The binder covers a surface of 5-formyltetrahydrofolate cyclo-ligase from Thiopseudomonas alkaliphila where arginine-bearing helices meet loops that carry glycines, a valine and a tryptophan. It is an 84-residue minibinder that lays two helices across this site.

Target sequence: MNLNLAPTDLSNRRLLRAQLRKLRRSLSAVQQQQASLKVIKHLRSHPWYWSAQHIALYQAADGELNLAPLINVLLADKKMVYLPVLAKWPRTQMSFQRITADSCYQANRFGLAEPLSNASQQRSAWALDLVLMPLVGFDKQGNRLGMGGGFYDRAFASVRVKQPKLMGVAHSVQQVEQLTAAAWDVPLDAVLTEQQLTVFTTD

Starting binder: SMESFLRSIISILESIIKFLASIVEFLLNLTKKLAKAGDKKNADRVDRLYVFFKSIYYDVQDIAEAVEDILDEYLEEQKKKKKQ

The two are predicted to dock like this:
């Protein structure tokens, strides 16, 4: 083994990300549908759900766990529901747009559907109660591997501003043995899978 | 060669990422130190710098991953040409 020329941590994370995305894409339509229903049950059984009023989530792409059925449940439970919207400038900014049953959508610059932007109906990241974010991978300690791009890491970057509860959403097959995390990576408070909701808060 | 060129670009970007990581870590620790010392105004100022450099760090990571994707596509294309 040529250890003096071993790949960087970045290269190892990139390869792992590719492997886990392939695994995530391989789930059948039935598995996806069942996962979508099971996460609703697990989430609604947890006190964080009932104490949260302003809840952000995502629109699933690339085999991500589909939260579209959860949106209907959130609205029926009278939650204020938000989806991310990418700013034109600065290009790395993500805002959280309130949605309702009547919301209209358009493609963003990555070709993904997002709600039409209305500044009066946007909420600052720090003012949300609960954020459901997509994952590529996670470990038993709550370390996460995202898509790259760092949009959530940027949105919740500050260590001086109070942050919402950050909950990763993933299929259970996306769990790995161990991930390396930098001190500045945004930590998760919990992970929600079709099997369970796991909280990582310890002192 | 194209492979050598792309690998050189990746190497440069990895060096920039390591440099930025050092800055990000320094600013994180300084923010915490200032907050612990009760210097709220300067903790907030350094936190703003931390957030800014963290964003740059992720931008360079994204560029590096895009270049690695280009390299992988090139190498896969070369493998297919050898089979034909």
């Amino acid at each position: 083994m040529n250890l003096n020329l071993a790949p960087t941590d970045l290269s190892n994370r990139r390869l792992l990300r590719a492997q886990l995305r392939k695994l995530r894409r391989s789930l059948s339509a039935v598995q996806q549908q069942q996962a979508s229903l099971k996460v609703i049950k697990h989430l609604r059984s947890h006190p964080w759900y009932w104490s949260a009023q302003h809840i952000a989530l995502y629109q699933a792409a690339d085999g991500e766990l589909n939260l579209a059925p959860l949106i209907n449940v959130l609205l029926a439970d009278k939650k204020m529901v938000y989806l991310p919207v990418l700013a034109k400038w600065p290009r790395t900014q993500m805002s959280f747009q309130r949605i309702t049953a009547d919301s209209c959508y358009q493609a963003n610059r990555f070709g993904l559907a997002e709600p039409l932007s209305n500044a009066s109906q946007q909420r600052s990241a720090w003012a949300l109660d609960l954020v459901l974010m997509p994952l590529v991978g996670f470990d038993k300690q709550g370390n996460r591997l995202g898509m790259g791009g760092g949009f959530y890491d940027r949105a919740f970057a500050s260590v001086r501003v109070k942050q919402p509860k950050l909950m990763g959403v993933a299929h259970s097959v996306q769990q790995v043995e161990q991930l390396t995390a930098a001190a500045w990576d945004v930590p998760l408070d919990a992970v929600l899978t079709e099997q369970q909701l796991t909280v990582f808060t310890t002192d | 060669s194209m492979e050598s060129f792309l690998r050189s670009i990746i190497s440069i970007l990895e060096s920039i990422i390591k440099f930025l990581a050092s800055i990000v870590e320094f600013l994180l620790n300084l923010t915490k130190k200032l907050a612990k010392a009760g210097d709220k105004k300067n903790a907030d100022r350094v936190d703003r710098l931390y957030v800014f450099f963290k964003s740059i760090y992720y931008d360079v990571q994204d560029i590096a991953e895009a270049v690695e994707d280009i390299l992988d596509e090139y190498l896969e294309e070369q493998k297919k040409k050898k089979k034909q």

Every structure and outcome here is a model's prediction, with no experiment behind it. Each candidate is built from and compared with the baseline, the best design so far.

## Position 50

Q: What does Y50A, in binder helix 2, do?

A: It is predicted to destabilize the complex, so the baseline stays. The binder's Tyr50 rests against target Val159 and Trp184, whereas alanine makes no lasting contact. Helix 1 also loses some contact with target Val159 and Ala183, suggesting that the ring supports the surrounding hydrophobic cluster.

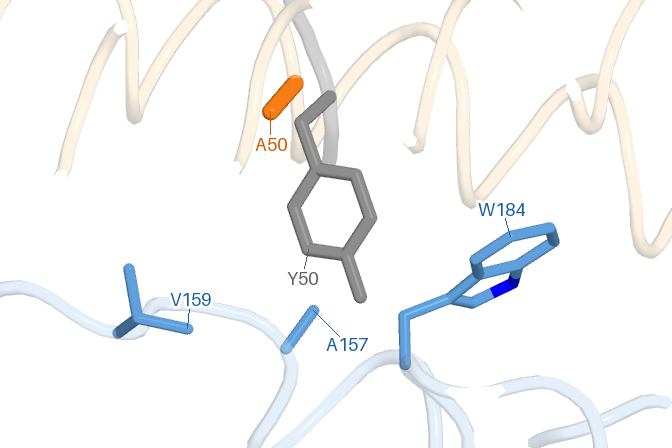
Y50A, with the old side chain gray, the new one orange, and target Ala157, Val159 and Trp184 blue. These views use one predicted model apiece and draw its polar contacts as dashes; the discussion ignores those that don't recur across predictions.

## Positions 47, 51 and 69

Q: How do D47M, V51A and D69N fare together in helix 2?

A: By the model, this candidate is far less likely to bind, and it is dropped. In the baseline, Asp47 hydrogen-bonds to target Ser158 and the Val159 backbone, Val51 lies against target Ala157 and Ser158, and Asp69 forms a salt bridge with target Arg14. The candidate cannot be placed reliably, so its contacts are unknown, and no single replacement can be blamed.

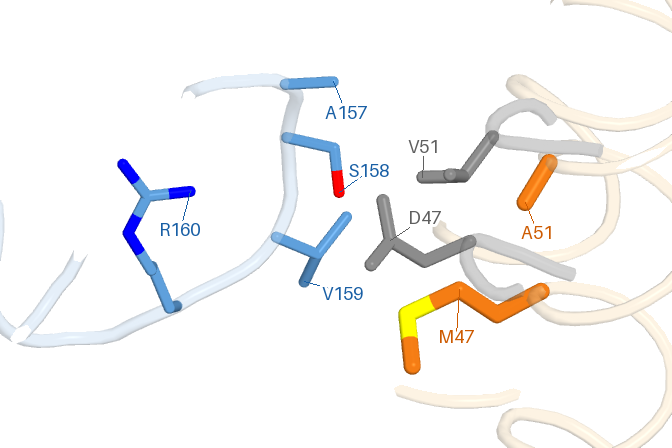
D47M and V51A beside target Ala157, Ser158, Val159 and Arg160.

## Position 68

Q: What happens when E68Q removes a charge from helix 2?

A: The replacement is predicted to stabilize the complex and enters the baseline. Glutamine gives up Glu68's salt bridge to target Arg14 but stays in contact, while the binder's Glu65 gains a bridge to that arginine. With binder Asp69 and Asp72 also nearby, the acid at 68 may be surplus.

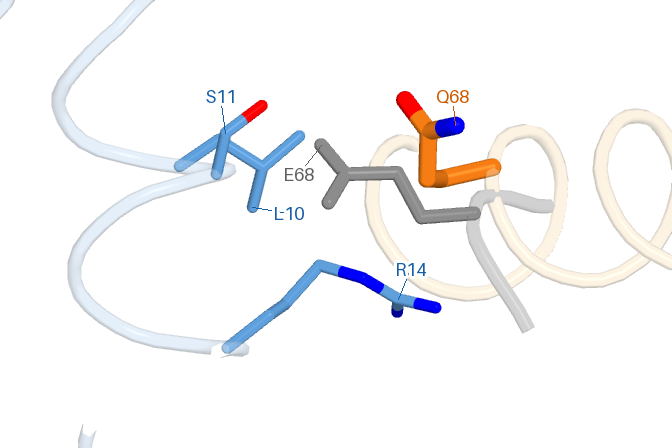
E68Q near target Leu10, Ser11 and Arg14.

## Positions 62 and 68

Q: What comes of adding methionines to helix 2 with D62M and Q68M?

A: Binding becomes more likely in the model, and both carry forward. Met62 trades Asp62's bonds to target Arg154 and the Gly149 backbone for a seat against Thr92 and Gly149. Met68 reaches target Leu10 as well as Arg14, although binder Glu65 loses its bridge to Arg14. Flexible nonpolar chains plausibly suit these spots, but their contributions cannot be separated.

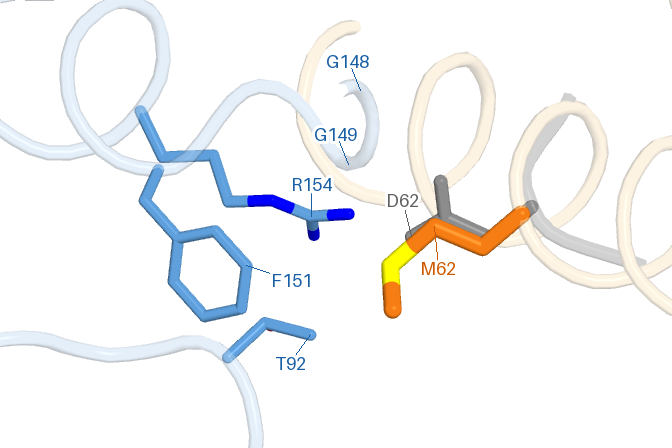
D62M among target Thr92, Gly149, Phe151 and Arg154.

## Position 15

Q: Does S15K, in helix 1, change the prediction?

A: Predicted stability is about the same, and the baseline keeps serine. Neither side chain has a persistent contact with the target, which probably explains the indifference.

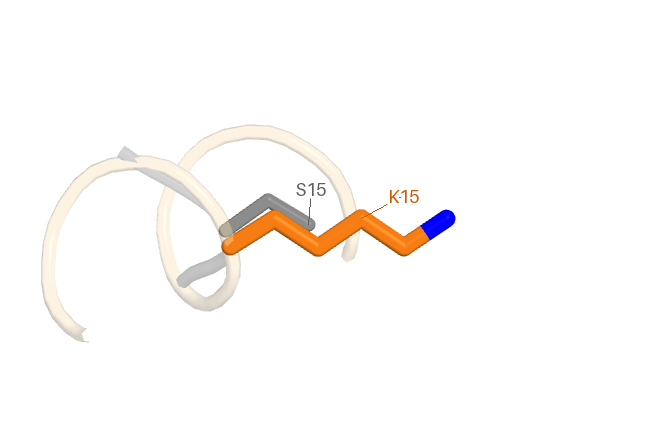
S15K, with no target residue near enough to draw.

## Position 65

Q: What is the effect of E65A in helix 2?

A: The model makes this candidate less likely to bind, so Glu65 stays. The glutamate lies along target Leu10 and Arg14 and pairs with Arg17. Alanine offers only a backbone hydrogen bond to Arg14, and a new contact between binder Ile17 and target Leu10 apparently fails to compensate.

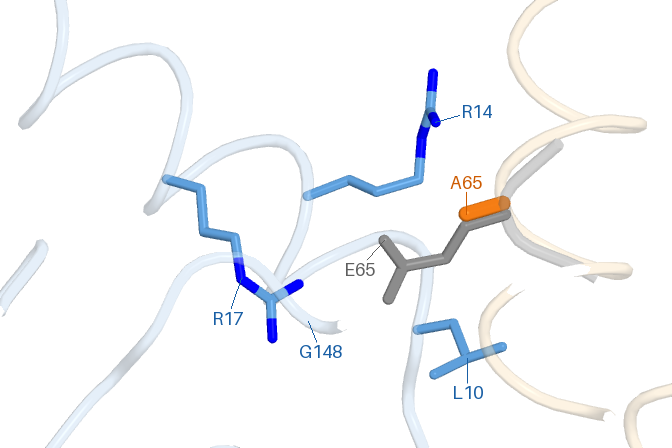
E65A facing target Leu10, Arg14 and Arg17.

## Positions 47 and 68

Q: How does the complex respond to D47Q and M68K in helix 2?

A: A large destabilization is predicted, and neither is kept. Gln47 preserves the hydrogen bond to the target's Val159 backbone but loses the one to Ser158 and the contact with Arg160. Helix 1 also loses its contacts with Val159 and Arg160. Lys68 leaves target Leu10 and puts a positive charge beside Arg14, though binder Glu65 regains its bridge there. Either replacement, or both, could be responsible.

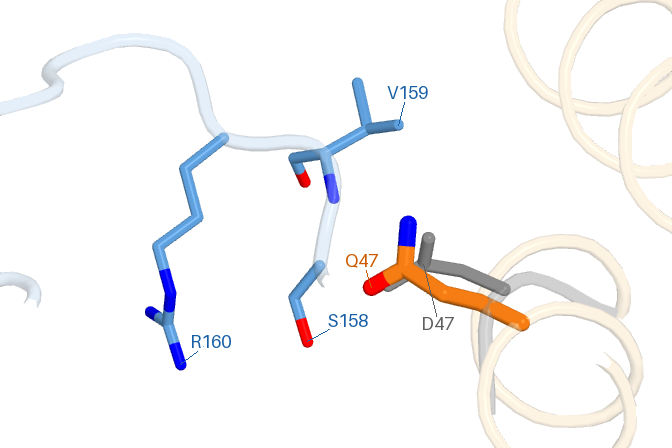
D47Q alongside target Ser158, Val159 and Arg160.

## Position 18

Q: What follows from reversing a helix 1 charge with K18E?

A: The candidate is about as likely to bind, by the model, and the baseline stands. Lys18 only grazes target Thr8, while glutamate settles against it and forms a hydrogen bond. Such a bond may gain little over bonding to water.

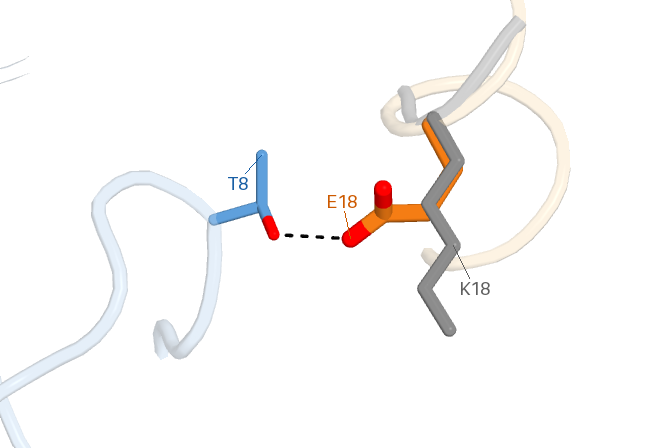
K18E next to target Thr8.

## Positions 57 and 65

Q: Where do Y57L and E65K, both in helix 2, lead?

A: Modelled binding becomes far less likely, and the pair is discarded. In the baseline, Tyr57 touches target Trp184 and Glu65 pairs with target Arg17. Lysine could be repelled by Arg14 and Arg17, and leucine may cover the tryptophan less well, but the candidate's placement is too uncertain to support either idea.

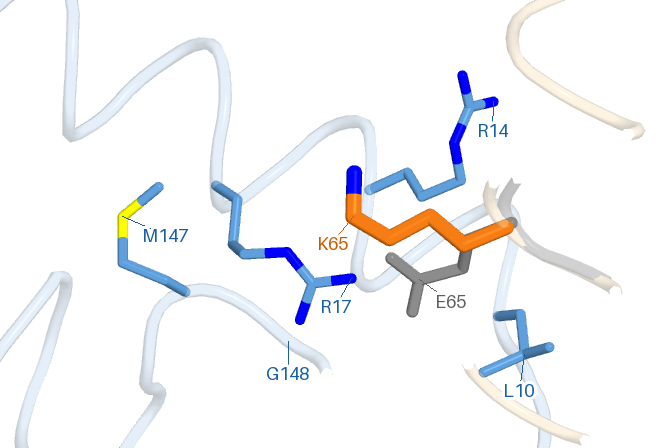
E65K, laid onto the baseline's pose, near target Leu10, Arg14 and Arg17.

## Position 36

Q: How does the helix 1 charge reversal K36D turn out?

A: It leaves predicted stability essentially unchanged and is not adopted. Neither lysine nor aspartate engages the target steadily, so charge here seems to matter little.

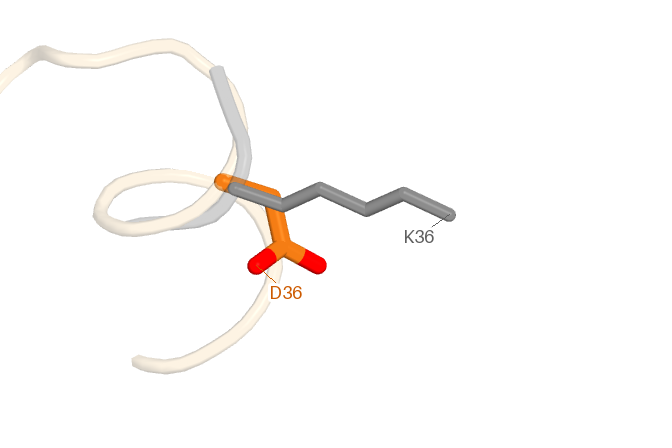
K36D, with no target residue within drawing range.

## Positions 24, 65 and 69

Q: What results from V24A in helix 1 with E65L and D69T in helix 2?

A: Together they are predicted to destabilize the complex, so the baseline holds. Ala24 loses valine's contact with target Trp184. Leu65 touches target Arg14 and Gly148 but cannot pair with Arg17, and Thr69 replaces a salt bridge to Arg14 with a hydrogen bond. Binder Lys54 and Tyr58 gain contacts, apparently without offsetting these losses. The result echoes E65A, though it does not isolate that position.

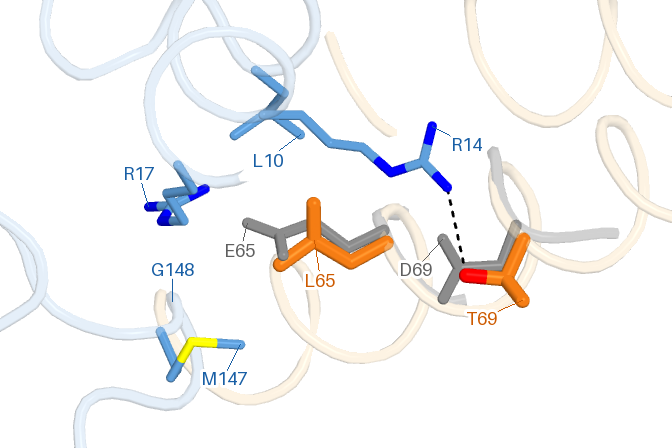
E65L and D69T near target Leu10, Arg14, Arg17 and Gly148.

## Positions 21, 35 and 40

Q: What do A21F and A35V in helix 1 do alongside K40F in helix 2?

A: They make binding far less likely, by the model, and are left behind. Ala21 touches target Trp184, and phenylalanine additionally reaches Pro7, Thr8 and Ala182. Val35 and Phe40 lean on target Arg160, which their predecessors only brush, while binder Leu28 loses target Val159. The added contacts do not explain the outcome, though extra bulk may disturb the fit.

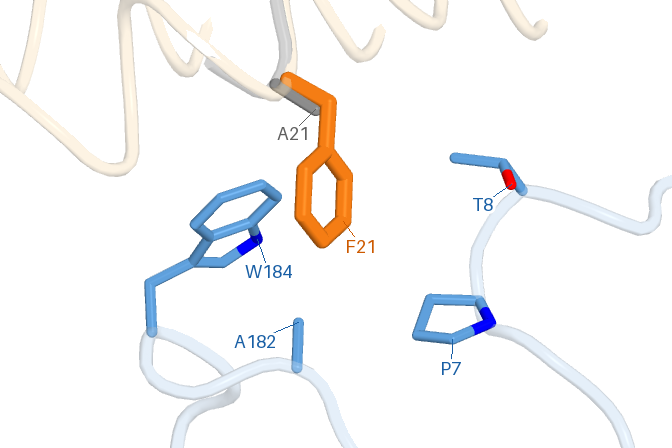
A21F among target Pro7, Thr8, Ala182 and Trp184.

## Position 54

Q: Does K54R, which keeps a positive charge in helix 2, make a difference?

A: It is predicted to destabilize the complex, and lysine remains. Lys54 touches target Ala157 and Trp184 and hydrogen-bonds to the latter's backbone. Arginine retains all this and adds a salt bridge and a backbone hydrogen bond with target Asp153, so the contacts leave the result unexplained.

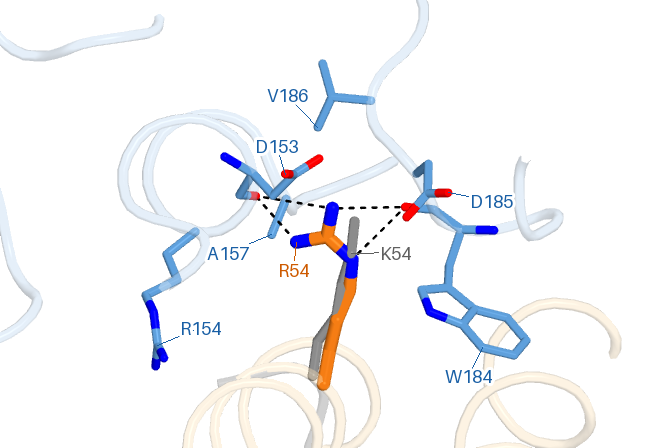
K54R beside target Asp153, Ala157 and Trp184.

## Position 55

Q: What about S55N in helix 2?

A: The model finds no appreciable change in the likelihood of binding, so serine stays. Both residues hydrogen-bond to target Arg154 through side chain and backbone, and appear to do the same job. Binder Tyr50 gains a contact with target Val159, to no evident benefit.

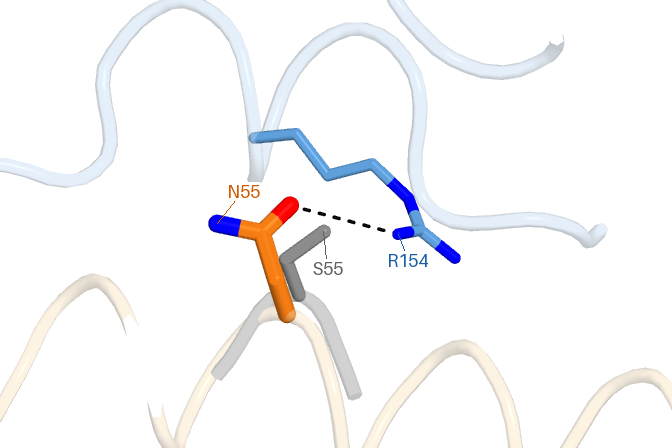
S55N with target Arg154.

## Positions 18, 40 and 54

Q: How does K18E in helix 1 fare with K40E and K54V in helix 2?

A: The combination is predicted to stabilize the complex and becomes the baseline. Glu18 rests against target Thr8, and Glu40 forms a salt bridge with target Arg160, where the lysines made only glancing contact. Val54 keeps target Ala157 but releases Trp184, while binder Tyr58 gains contact with target Gly149 and a hydrogen bond to Asp153. Removing lysines may suit this arginine-rich surface. K18E alone is neutral, which points toward the other replacements or a joint effect.

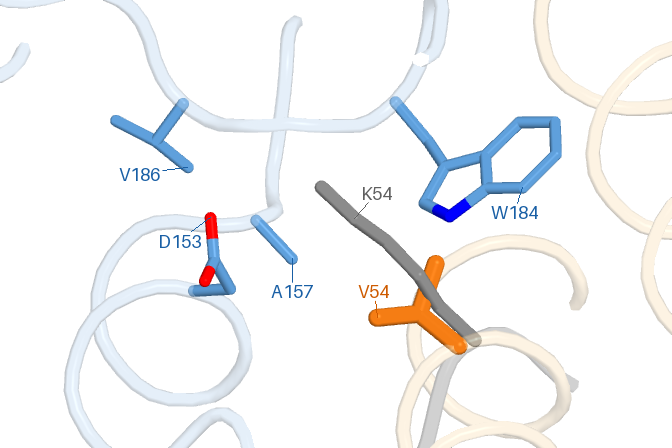
K54V near target Asp153, Ala157, Trp184 and Val186.

## What the target wants

The best design carries K18E, K40E, K54V, D62M and E68M, the last reached through glutamine. By the model, it is far more likely to bind than the starting binder, and its interface is predicted with confidence.

Final binder: SMESFLRSIISILESIIEFLASIVEFLLNLTKKLAKAGDEKNADRVDRLYVFFVSIYYDVQMIAEAVMDILDEYLEEQKKKKKQ

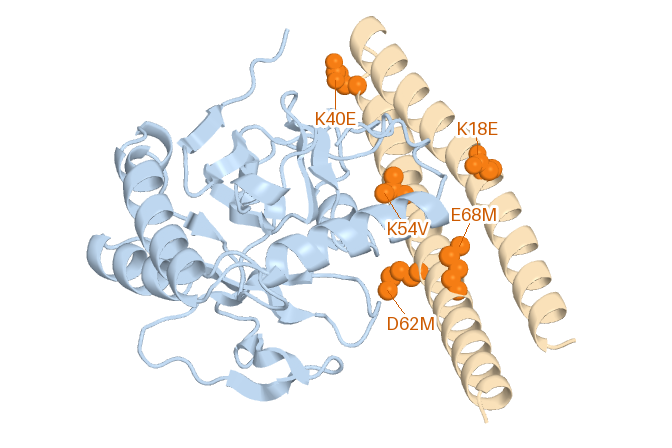
The final complex, with the target pale blue, the binder pale orange and side chains that differ from the start as orange spheres.

The predictions favor acidic side chains facing the target's arginines. The clearest case is binder Glu65, paired with target Arg17. Binder Glu40 and Asp44 meet target Arg160, Asp59 meets Arg154, and Asp69 and Asp72 meet Arg14, though none of these is tested alone. Binder Asp47 and Tyr58 supply hydrogen bonds, as does either serine or asparagine at 55.

Around target Val159 and Trp184, the predictions favor keeping the binder's aromatic Tyr50, accompanied by Ala21, Val24, Leu28 and Tyr57. Nonpolar side chains at binder positions 54, 62 and 68 belong to favored combinations, and position 68 needs no acid. Positions 15 and 36 tolerate the charge changes tried.

The model disfavors trimming Tyr50 or Glu65 to alanine and placing arginine at 54. On the less direct evidence of combined replacements, it also disfavors replacing Asp47, putting lysine at 65 or 68, and adding hydrophobic bulk at 21, 35 and 40 together.